Side-chain replacements in a nanobody against an archaeal cofactor biosynthesis protein

The target was a dinitrogenase iron-molybdenum cofactor biosynthesis domain-containing protein from Methanobacteriales.

Target sequence: MKIAIASQGREIESQTSDLFGRSRDFIILKMVDDKIITIESVENPFRKDKAAGNLAAQFLAGENINILITGKLGHVALRVLNNASITAYKSHRGTVKQNINLYQQGKLTKLSNLQAGFPTGK

Starting nanobody, numbered sequentially along the chain: QVQLVESGGGLVQAGGSLRLSCAASGSTFRILVAGWYRQAPGKERELVAAIYMGNGNTYYADSVKGRFTISRDNAKNTVYLQMNSLKPEDTAVYYCAAQFRGVYGVYWGQGTQVTVSS

This is the structural model for those sequences.
Amino acid sequence: MKIAIASQGREIESQTSDLFGRSRDFIILKMVDDKIITIESVENPFRKDKAAGNLAAQFLAGENINILITGKLGHVALRVLNNASITAYKSHRGTVKQNINLYQQGKLTKLSNLQAGFPTGK
Amino acid sequence: QVQLVESGGGLVQAGGSLRLSCAASGSTFRILVAGWYRQAPGKERELVAAIYMGNGNTYYADSVKGRFTISRDNAKNTVYLQMNSLKPEDTAVYYCAAQFRGVYGVYWGQGTQVTVSS
């Protein structure tokens, strides 16, 4: 299982990002039996471009991500993620490591069209 | 250790075509995602097209949809931009940018000039 976390930095001790498409980095974990096997940080190449959310979601779809932990998530990005079978969860204020632990404890809330707060066109 | 080399720019009349290439020559690392950016004098650099080397998904800016096609050759670690129906507004320096598997950061080529005369 692969988990991506929107991050302000390259380390699991970094703060999570409040943003998805504009996040500085993604930290990508490979997990087996609730154990972290690999950790990779990837600079978000499109964070300054128009349609950054769409571009970031397409990137994660190409990386075979199963789970995304992120801040705010726009309507277009959510649709791309859903089409790629990526389940998005809302990050809490804190570090990437703290949010990994919260995910493993089942304490993060899924993001959906209704829970994303965008009933139309967002 | 990681280099991107653009080629294929030049002067062309409006309505013409050019094909840009971006090769990761001398690199042992595989391109993960690549894009073509352009910058005209006095304007901000803009993303024109992008391709995800793993699944082949593409992105195009609205201004080039239907005229430009980005493609890949994974065996050659190379990305191409086919530019058809060129307009004077397409005149810019075109830059290749890429990320590589296992290497942090975004790497940029030196740029290649495309000039479209009316």

All structures and effects on binding described here were computed, and are best taken as reasonable guesses rather than measurements.

1. With leucine in place of Gln99 in the nanobody's CDR3, predicted affinity rose sharply. The glutamine had made a hydrogen bond to the backbone of target Glu43, whereas leucine lay against target Pro45 and Phe59. Covering these nonpolar rings was apparently worth more than the hydrogen bond. This design became the baseline.

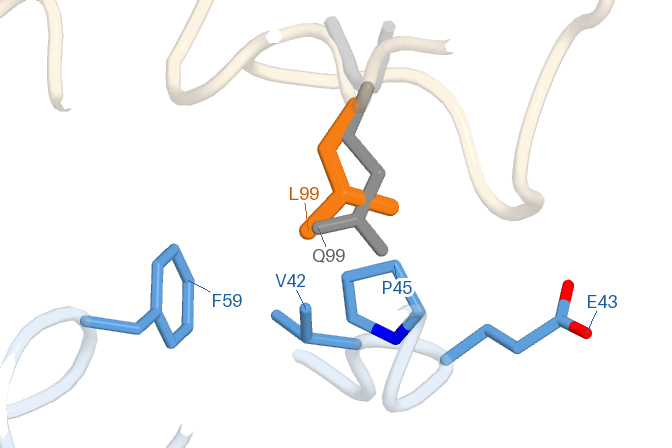
Leucine in place of Gln99 near target Val42, Glu43, Pro45 and Phe59, with the old side chain gray, the new one orange and target residues blue. Only one of the repeated predictions is pictured each time, with dashes for its possible hydrogen bonds; the text counts only contacts that most of the models share.

2. Valine in place of Leu32 in CDR1, together with isoleucine in place of Leu99, left predicted affinity about level. Both leucines had touched target Phe59; the shorter valine only grazed it, and isoleucine kept just the contact with target Pro45. Nanobody Arg101 also lost a salt bridge to target Glu40. The contacts did not explain why these losses cost so little, and the baseline was retained.

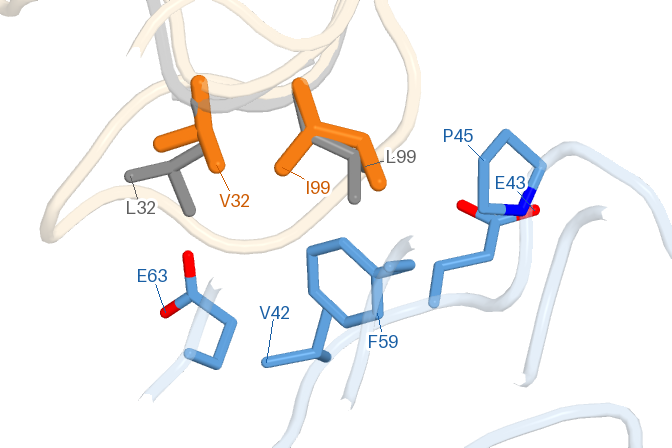
Valine in place of Leu32 and isoleucine in place of Leu99, with target Val42, Glu43, Pro45, Phe59 and Glu63.

3. Lysine in place of Leu99 and aspartate in place of Gly105, both in CDR3, were predicted to diminish binding greatly. Lysine lay against target Val42 instead of Pro45 and Phe59. Aspartate brought a negative charge close to target Glu43, which glycine had only brushed, and the bridge from nanobody Arg101 to target Glu40 disappeared. Lost nonpolar contact and charge repulsion were both plausible causes, but could not be separated.

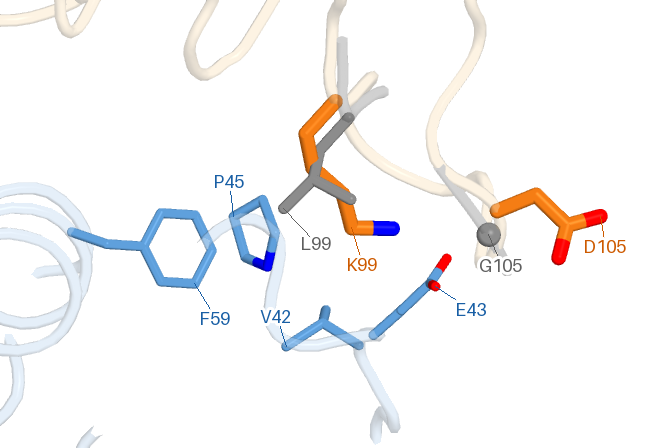
Lysine in place of Leu99 and aspartate in place of Gly105, beside target Val42, Glu43, Pro45 and Phe59.

4. A design with isoleucine in place of Tyr59 in CDR2 was predicted to bind about as tightly as the baseline, and was not adopted. Isoleucine preserved the contact with target Leu55 and added one with Gln58. Meanwhile, nanobody Leu47 drew away from target Phe46 and Asp49, and nanobody Asn57 lost its hydrogen bond to Gln58. Position 59 did not seem to need an aromatic ring.

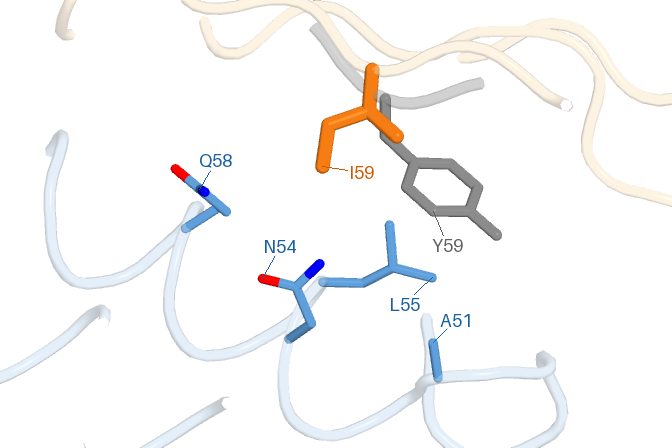
Isoleucine in place of Tyr59, with target Ala51, Asn54, Leu55 and Gln58.

5. Predicted affinity fell steeply with serine in place of Ala50 in CDR2 and alanine in place of Tyr104 in CDR3. The nanobody could no longer be placed reliably on the target. Ala50 had made no consistent contact in the baseline, but Tyr104 had rested against target Arg10, Asp25, Ser41, Val42 and Glu43 and formed a hydrogen bond to Asp25. Removing that ring was the likelier cause, although the serine may have contributed.

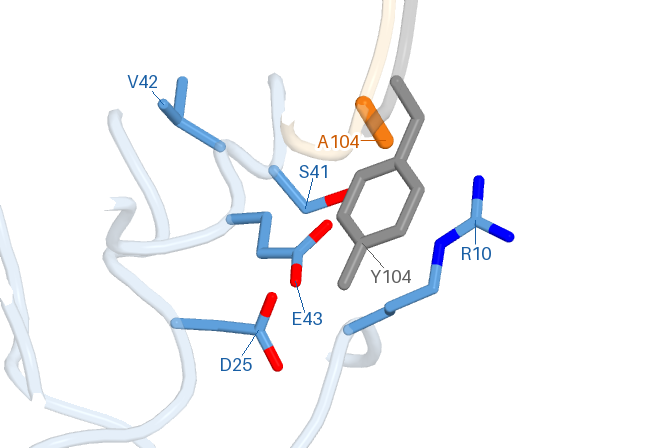
Alanine in place of Tyr104, overlaid on the baseline's pose, with target Arg10, Asp25, Ser41, Val42 and Glu43.

6. Phenylalanine in place of Leu99 was predicted to make the nanobody bind far more weakly. The modelled arrangement of the complex became uncertain, so no new contacts could be assigned. Nonpolar character alone was evidently insufficient: the space that leucine occupied beside target Pro45 and Phe59 may not have accommodated a larger, rigid ring.

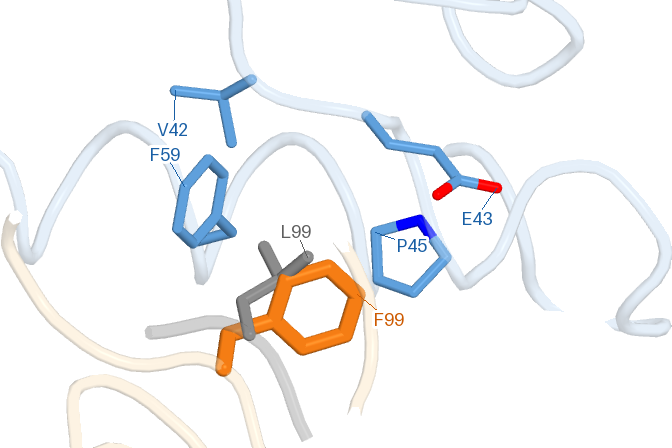
Phenylalanine in place of Leu99, near target Val42, Glu43, Pro45 and Phe59.

7. Glutamate in place of Tyr52 in CDR2 brought a large fall in predicted affinity. The tyrosine had nestled against target Phe46, Gln58 and Phe59, with a hydrogen bond to the backbone of Leu55, while the glutamate design had no dependable binding geometry. A carboxylate is costly to strip of water and was probably a poor partner for this largely nonpolar patch.

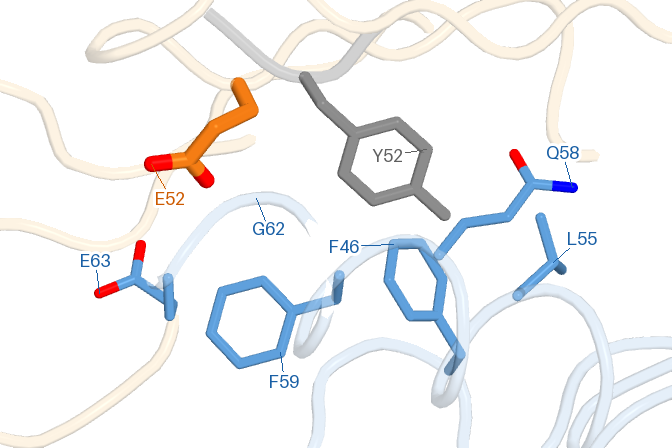
Glutamate in place of Tyr52, with target Phe46, Leu55, Gln58, Phe59, Gly62 and Glu63.

8. Serine in place of Gly105 was predicted to diminish binding severely. Like glycine, serine made only glancing contact with target Glu43, and neighbouring nanobody Tyr104 actually gained a backbone-to-backbone hydrogen bond with that residue. The contacts offered no explanation for the decline, and the baseline kept its glycine.

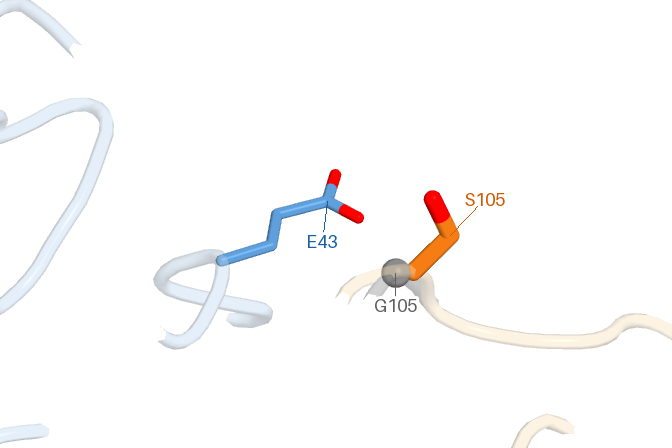
Serine in place of Gly105, beside target Glu43.

9. With phenylalanine in place of Tyr52, the nanobody was predicted to bind more tightly. Removing the hydroxyl sacrificed the hydrogen bond to the backbone of target Leu55, but the ring stayed against Phe46, Gln58 and Phe59 and now made nonpolar contact with Leu55 too. The hydrogen bond may not have repaid the cost of burying a polar group. Phe52 joined Leu99 in the new baseline.

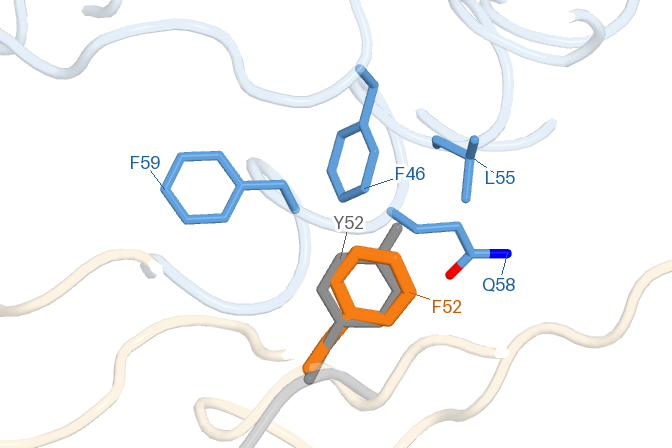
Phenylalanine in place of Tyr52, among target Phe46, Leu55, Gln58 and Phe59.

10. Predicted affinity fell with arginine in place of Tyr104. Arginine formed a salt bridge with target Asp25, but gave up the ring's broad contact and put positive charge near target Arg10 and Arg24. Nanobody Gly105 gained a backbone hydrogen bond to target Glu43 as Val106 lost its own, and nanobody Leu99 parted from target Phe59. Repulsion and poorer packing presumably outweighed the salt bridge.

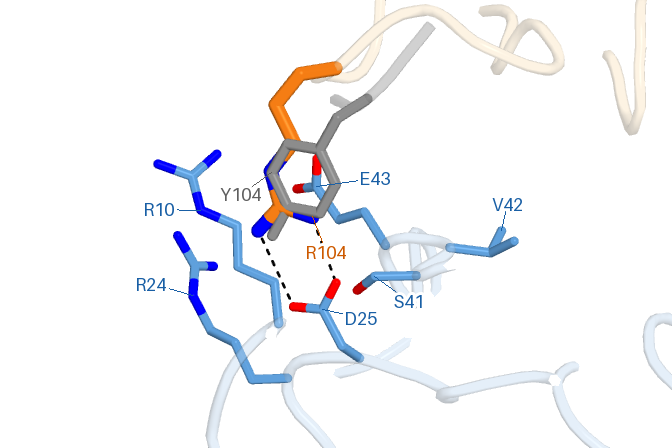
Arginine in place of Tyr104, with target Arg10, Arg24, Asp25, Ser41, Val42 and Glu43.

11. Lysine in place of Val33 in CDR1 was predicted to weaken binding greatly. Valine had touched target Phe59, and lysine reached Phe46 as well. However, nanobody Tyr37, Leu47 and Tyr59 lost packing against target Asp49, Phe46 and Ala51, respectively. A long, charged side chain among these aromatic rings probably disturbed the surrounding fit.

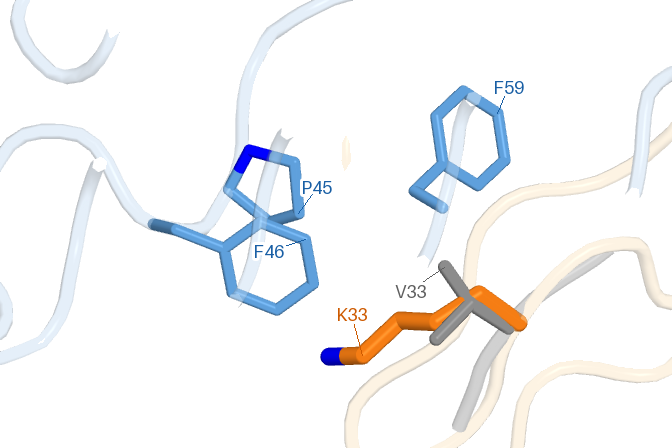
Lysine in place of Val33, near target Pro45, Phe46 and Phe59.

12. Phenylalanine in place of Tyr59 made little difference to predicted affinity. Either ring lay against target Ala51 and Leu55, so the hydroxyl appeared dispensable. Unlike at position 52, removing it brought no advantage, and the baseline kept Tyr59.

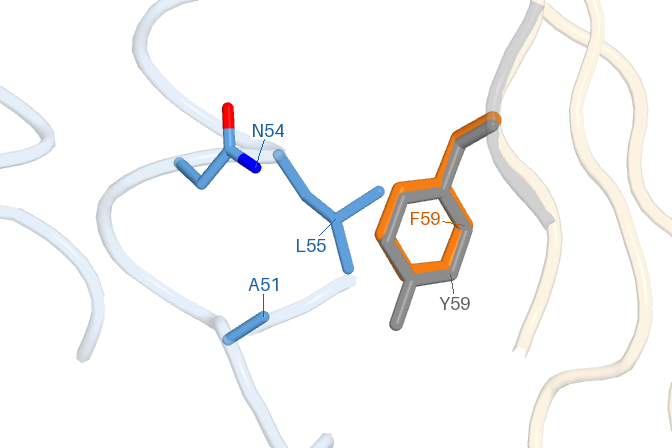
Phenylalanine in place of Tyr59, with target Ala51, Asn54 and Leu55.

13. A design with glutamine in place of Gly54 in CDR2 and serine in place of Tyr104 was predicted to bind much more weakly. Glutamine settled against target Gly62, while nanobody Asn55 lost contact there. Serine only skimmed target Arg10, leaving the tyrosine's site largely vacant, and nanobody Val106 lost both its packing and its backbone hydrogen bond with target Glu43. The losses in CDR3 seemed the more likely cause, though neither replacement was tested alone.

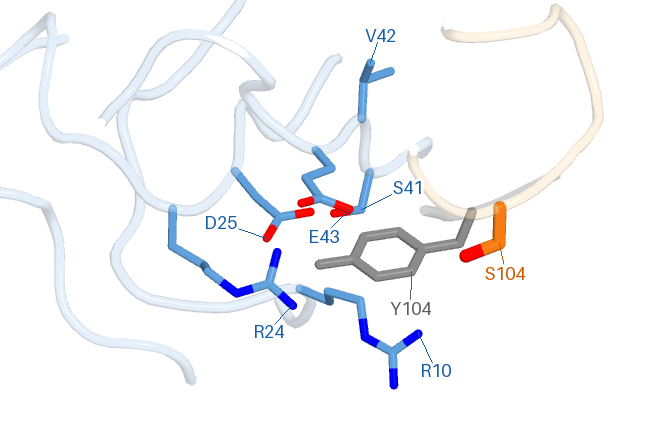
Serine in place of Tyr104, with target Arg10, Arg24, Asp25, Ser41, Val42 and Glu43.

14. Asparagine in place of Leu99, combined with histidine in place of Gly105, lowered predicted affinity. Asparagine touched target Pro45 and made a hydrogen bond to the backbone of Glu43, as the original glutamine had, but missed Phe59. Histidine scarcely met target Glu43, while nanobody Tyr104 gained a backbone hydrogen bond to it. The result was consistent with a nonpolar preference at position 99, although histidine may have shared responsibility.

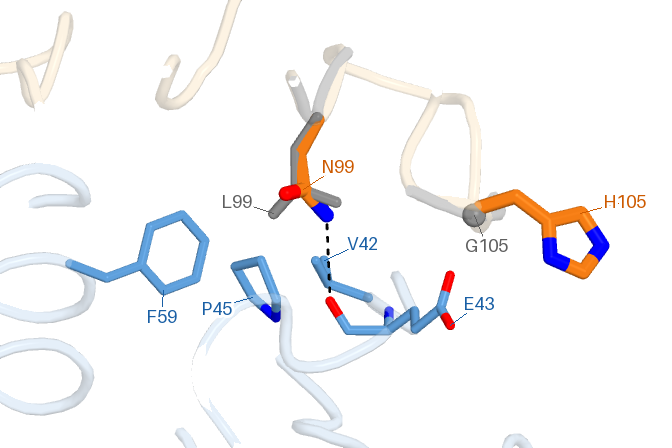
Asparagine in place of Leu99 and histidine in place of Gly105, with target Val42, Glu43, Pro45 and Phe59.

15. Threonine in place of Phe52 and phenylalanine in place of Tyr104 were together predicted to diminish binding drastically. No trustworthy model of the complex emerged. Threonine lacked the ring that had covered target Phe46, Leu55, Gln58 and Phe59, and phenylalanine lacked the hydroxyl for bonding to target Asp25. Either loss could have mattered, so the value of that hydroxyl remained unresolved.

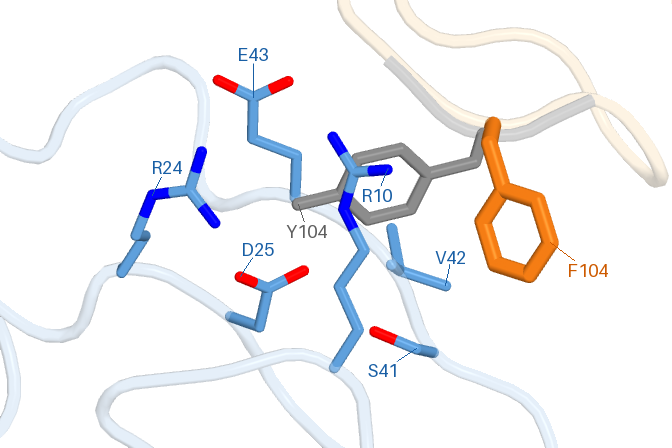
Phenylalanine in place of Tyr104, near target Arg10, Arg24, Asp25, Ser41, Val42 and Glu43.

16. With leucine in place of Phe52, predicted affinity fell. Leucine kept contact with target Phe46 and Gln58 but not with Leu55 or Phe59, and framework Leu47 of the nanobody lost contact with target Phe46 and Leu55. The patch seemed to need the breadth of an aromatic ring as well as its nonpolar character.

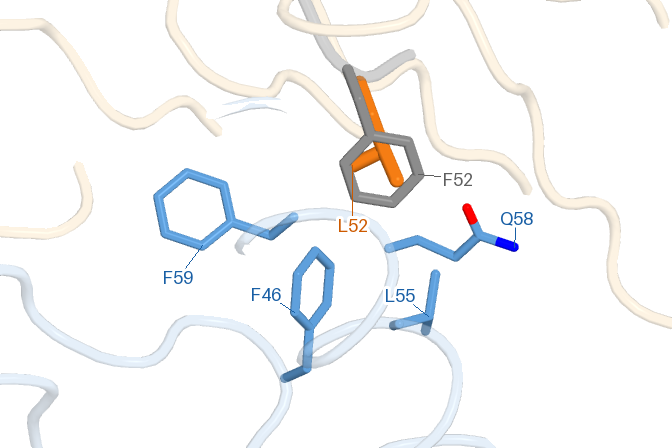
Leucine in place of Phe52, among target Phe46, Leu55, Gln58 and Phe59.

17. Pairing leucine in place of Phe52 with glutamine in place of Tyr104 caused a steep drop in predicted affinity. Leucine again reached only target Phe46 and Gln58, and glutamine exchanged the tyrosine's extensive contacts for a hydrogen bond to the backbone of target Ser41. Nanobody Leu47 and Leu99 also withdrew from target Leu55 and Phe59, respectively. Since Leu52 alone had cost less, losing Tyr104 probably added to the damage.

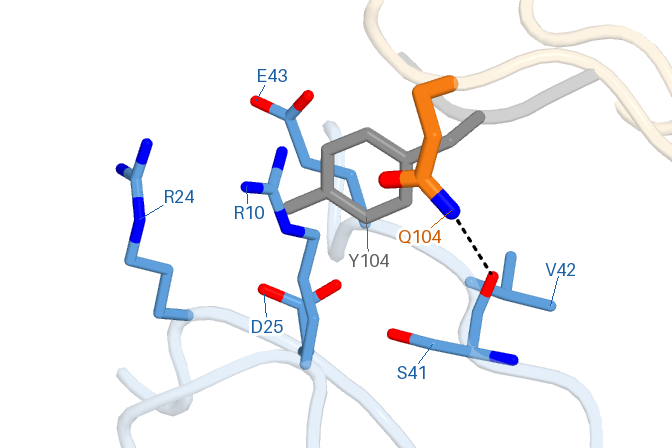
Glutamine in place of Tyr104, with target Arg10, Arg24, Asp25, Ser41, Val42 and Glu43.

18. Lysine in place of Gly105 left predicted binding essentially unchanged, and the baseline stood. Despite its charge, lysine only brushed target Glu43, as glycine had. Nanobody Leu32 gained contact with target Glu63, Leu99 shifted from target Pro45 to Val42, and Tyr104 gained a backbone hydrogen bond to target Glu43. Tolerance of so long a side chain argued against simple crowding as the reason for serine's result here.

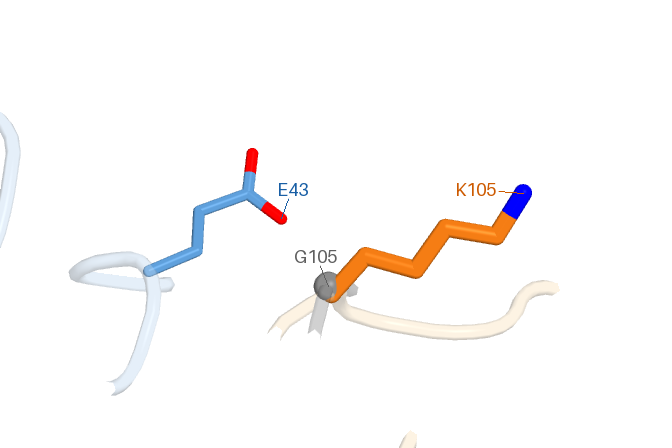
Lysine in place of Gly105, beside target Glu43.

19. Arginine in place of Leu32, with alanine in place of Met53 in CDR2, was predicted to boost binding. Arginine preserved leucine's contact with target Phe59, lay along Glu63 and formed salt bridges with Glu40 and Glu63, while nanobody Arg101 gave up its own bridge to Glu40. Neither residue at position 53 made a lasting target contact. Arginine's match to this acidic edge was the likelier source of the gain, though it was not tested alone. Both replacements entered the baseline.

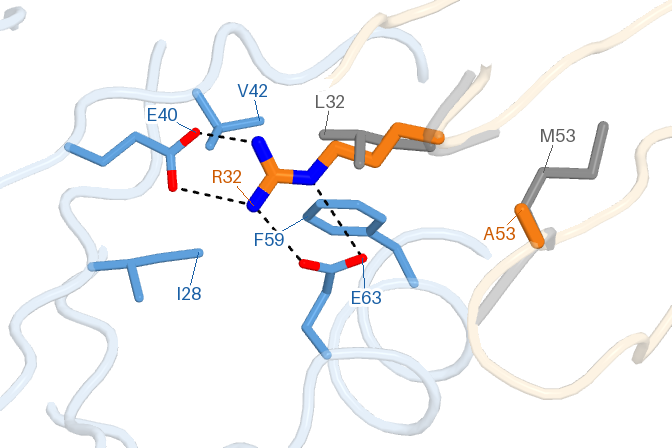
Arginine in place of Leu32 and alanine in place of Met53, with target Ile28, Glu40, Val42, Phe59 and Glu63.

Design 19 was the best overall. It carried Arg32, Phe52, Ala53 and Leu99, had a confidently modelled interface, and was predicted to bind far more tightly than the starting nanobody.

Final sequence: QVQLVESGGGLVQAGGSLRLSCAASGSTFRIRVAGWYRQAPGKERELVAAIFAGNGNTYYADSVKGRFTISRDNAKNTVYLQMNSLKPEDTAVYYCAALFRGVYGVYWGQGTQVTVSS

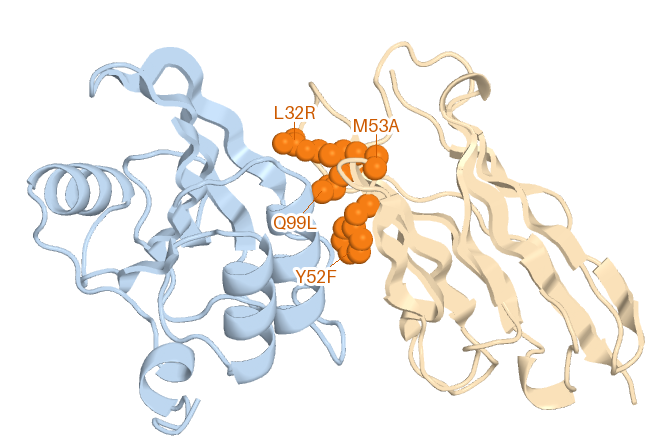
The final complex, with the target pale blue, the nanobody pale orange and side chains differing from the start shown as orange spheres.

The predictions favored well-fitted nonpolar side chains over the target's Pro45, Phe46, Leu55 and Phe59. On the nanobody, that meant leucine at 99, phenylalanine at 52 and the original valine at 33, with tyrosine, phenylalanine or isoleucine all acceptable at 59. At the polar margins, they favored keeping Tyr104 against target Arg10 and Asp25 and, less certainly, placing arginine at 32 near target Glu40 and Glu63. The final model also retained contacts from positions that were never varied: nanobody Tyr37 with target Asp49, Leu47 with Phe46, Asp49 and Leu55, Arg101 with Glu63, and Val106 with Glu43 and Pro45.

The predictions disfavored glutamate or leucine at nanobody position 52, lysine at 33, and phenylalanine or glutamine at 99. Every design lacking Tyr104 fared worse, although only arginine was tested there alone. Position 105 was best left as glycine, with lysine tolerated, serine unfavorable and aspartate suspect beside target Glu43. Across the nonpolar centre, the predictions rewarded side chains of matching size and shape, even at the price of a hydrogen bond.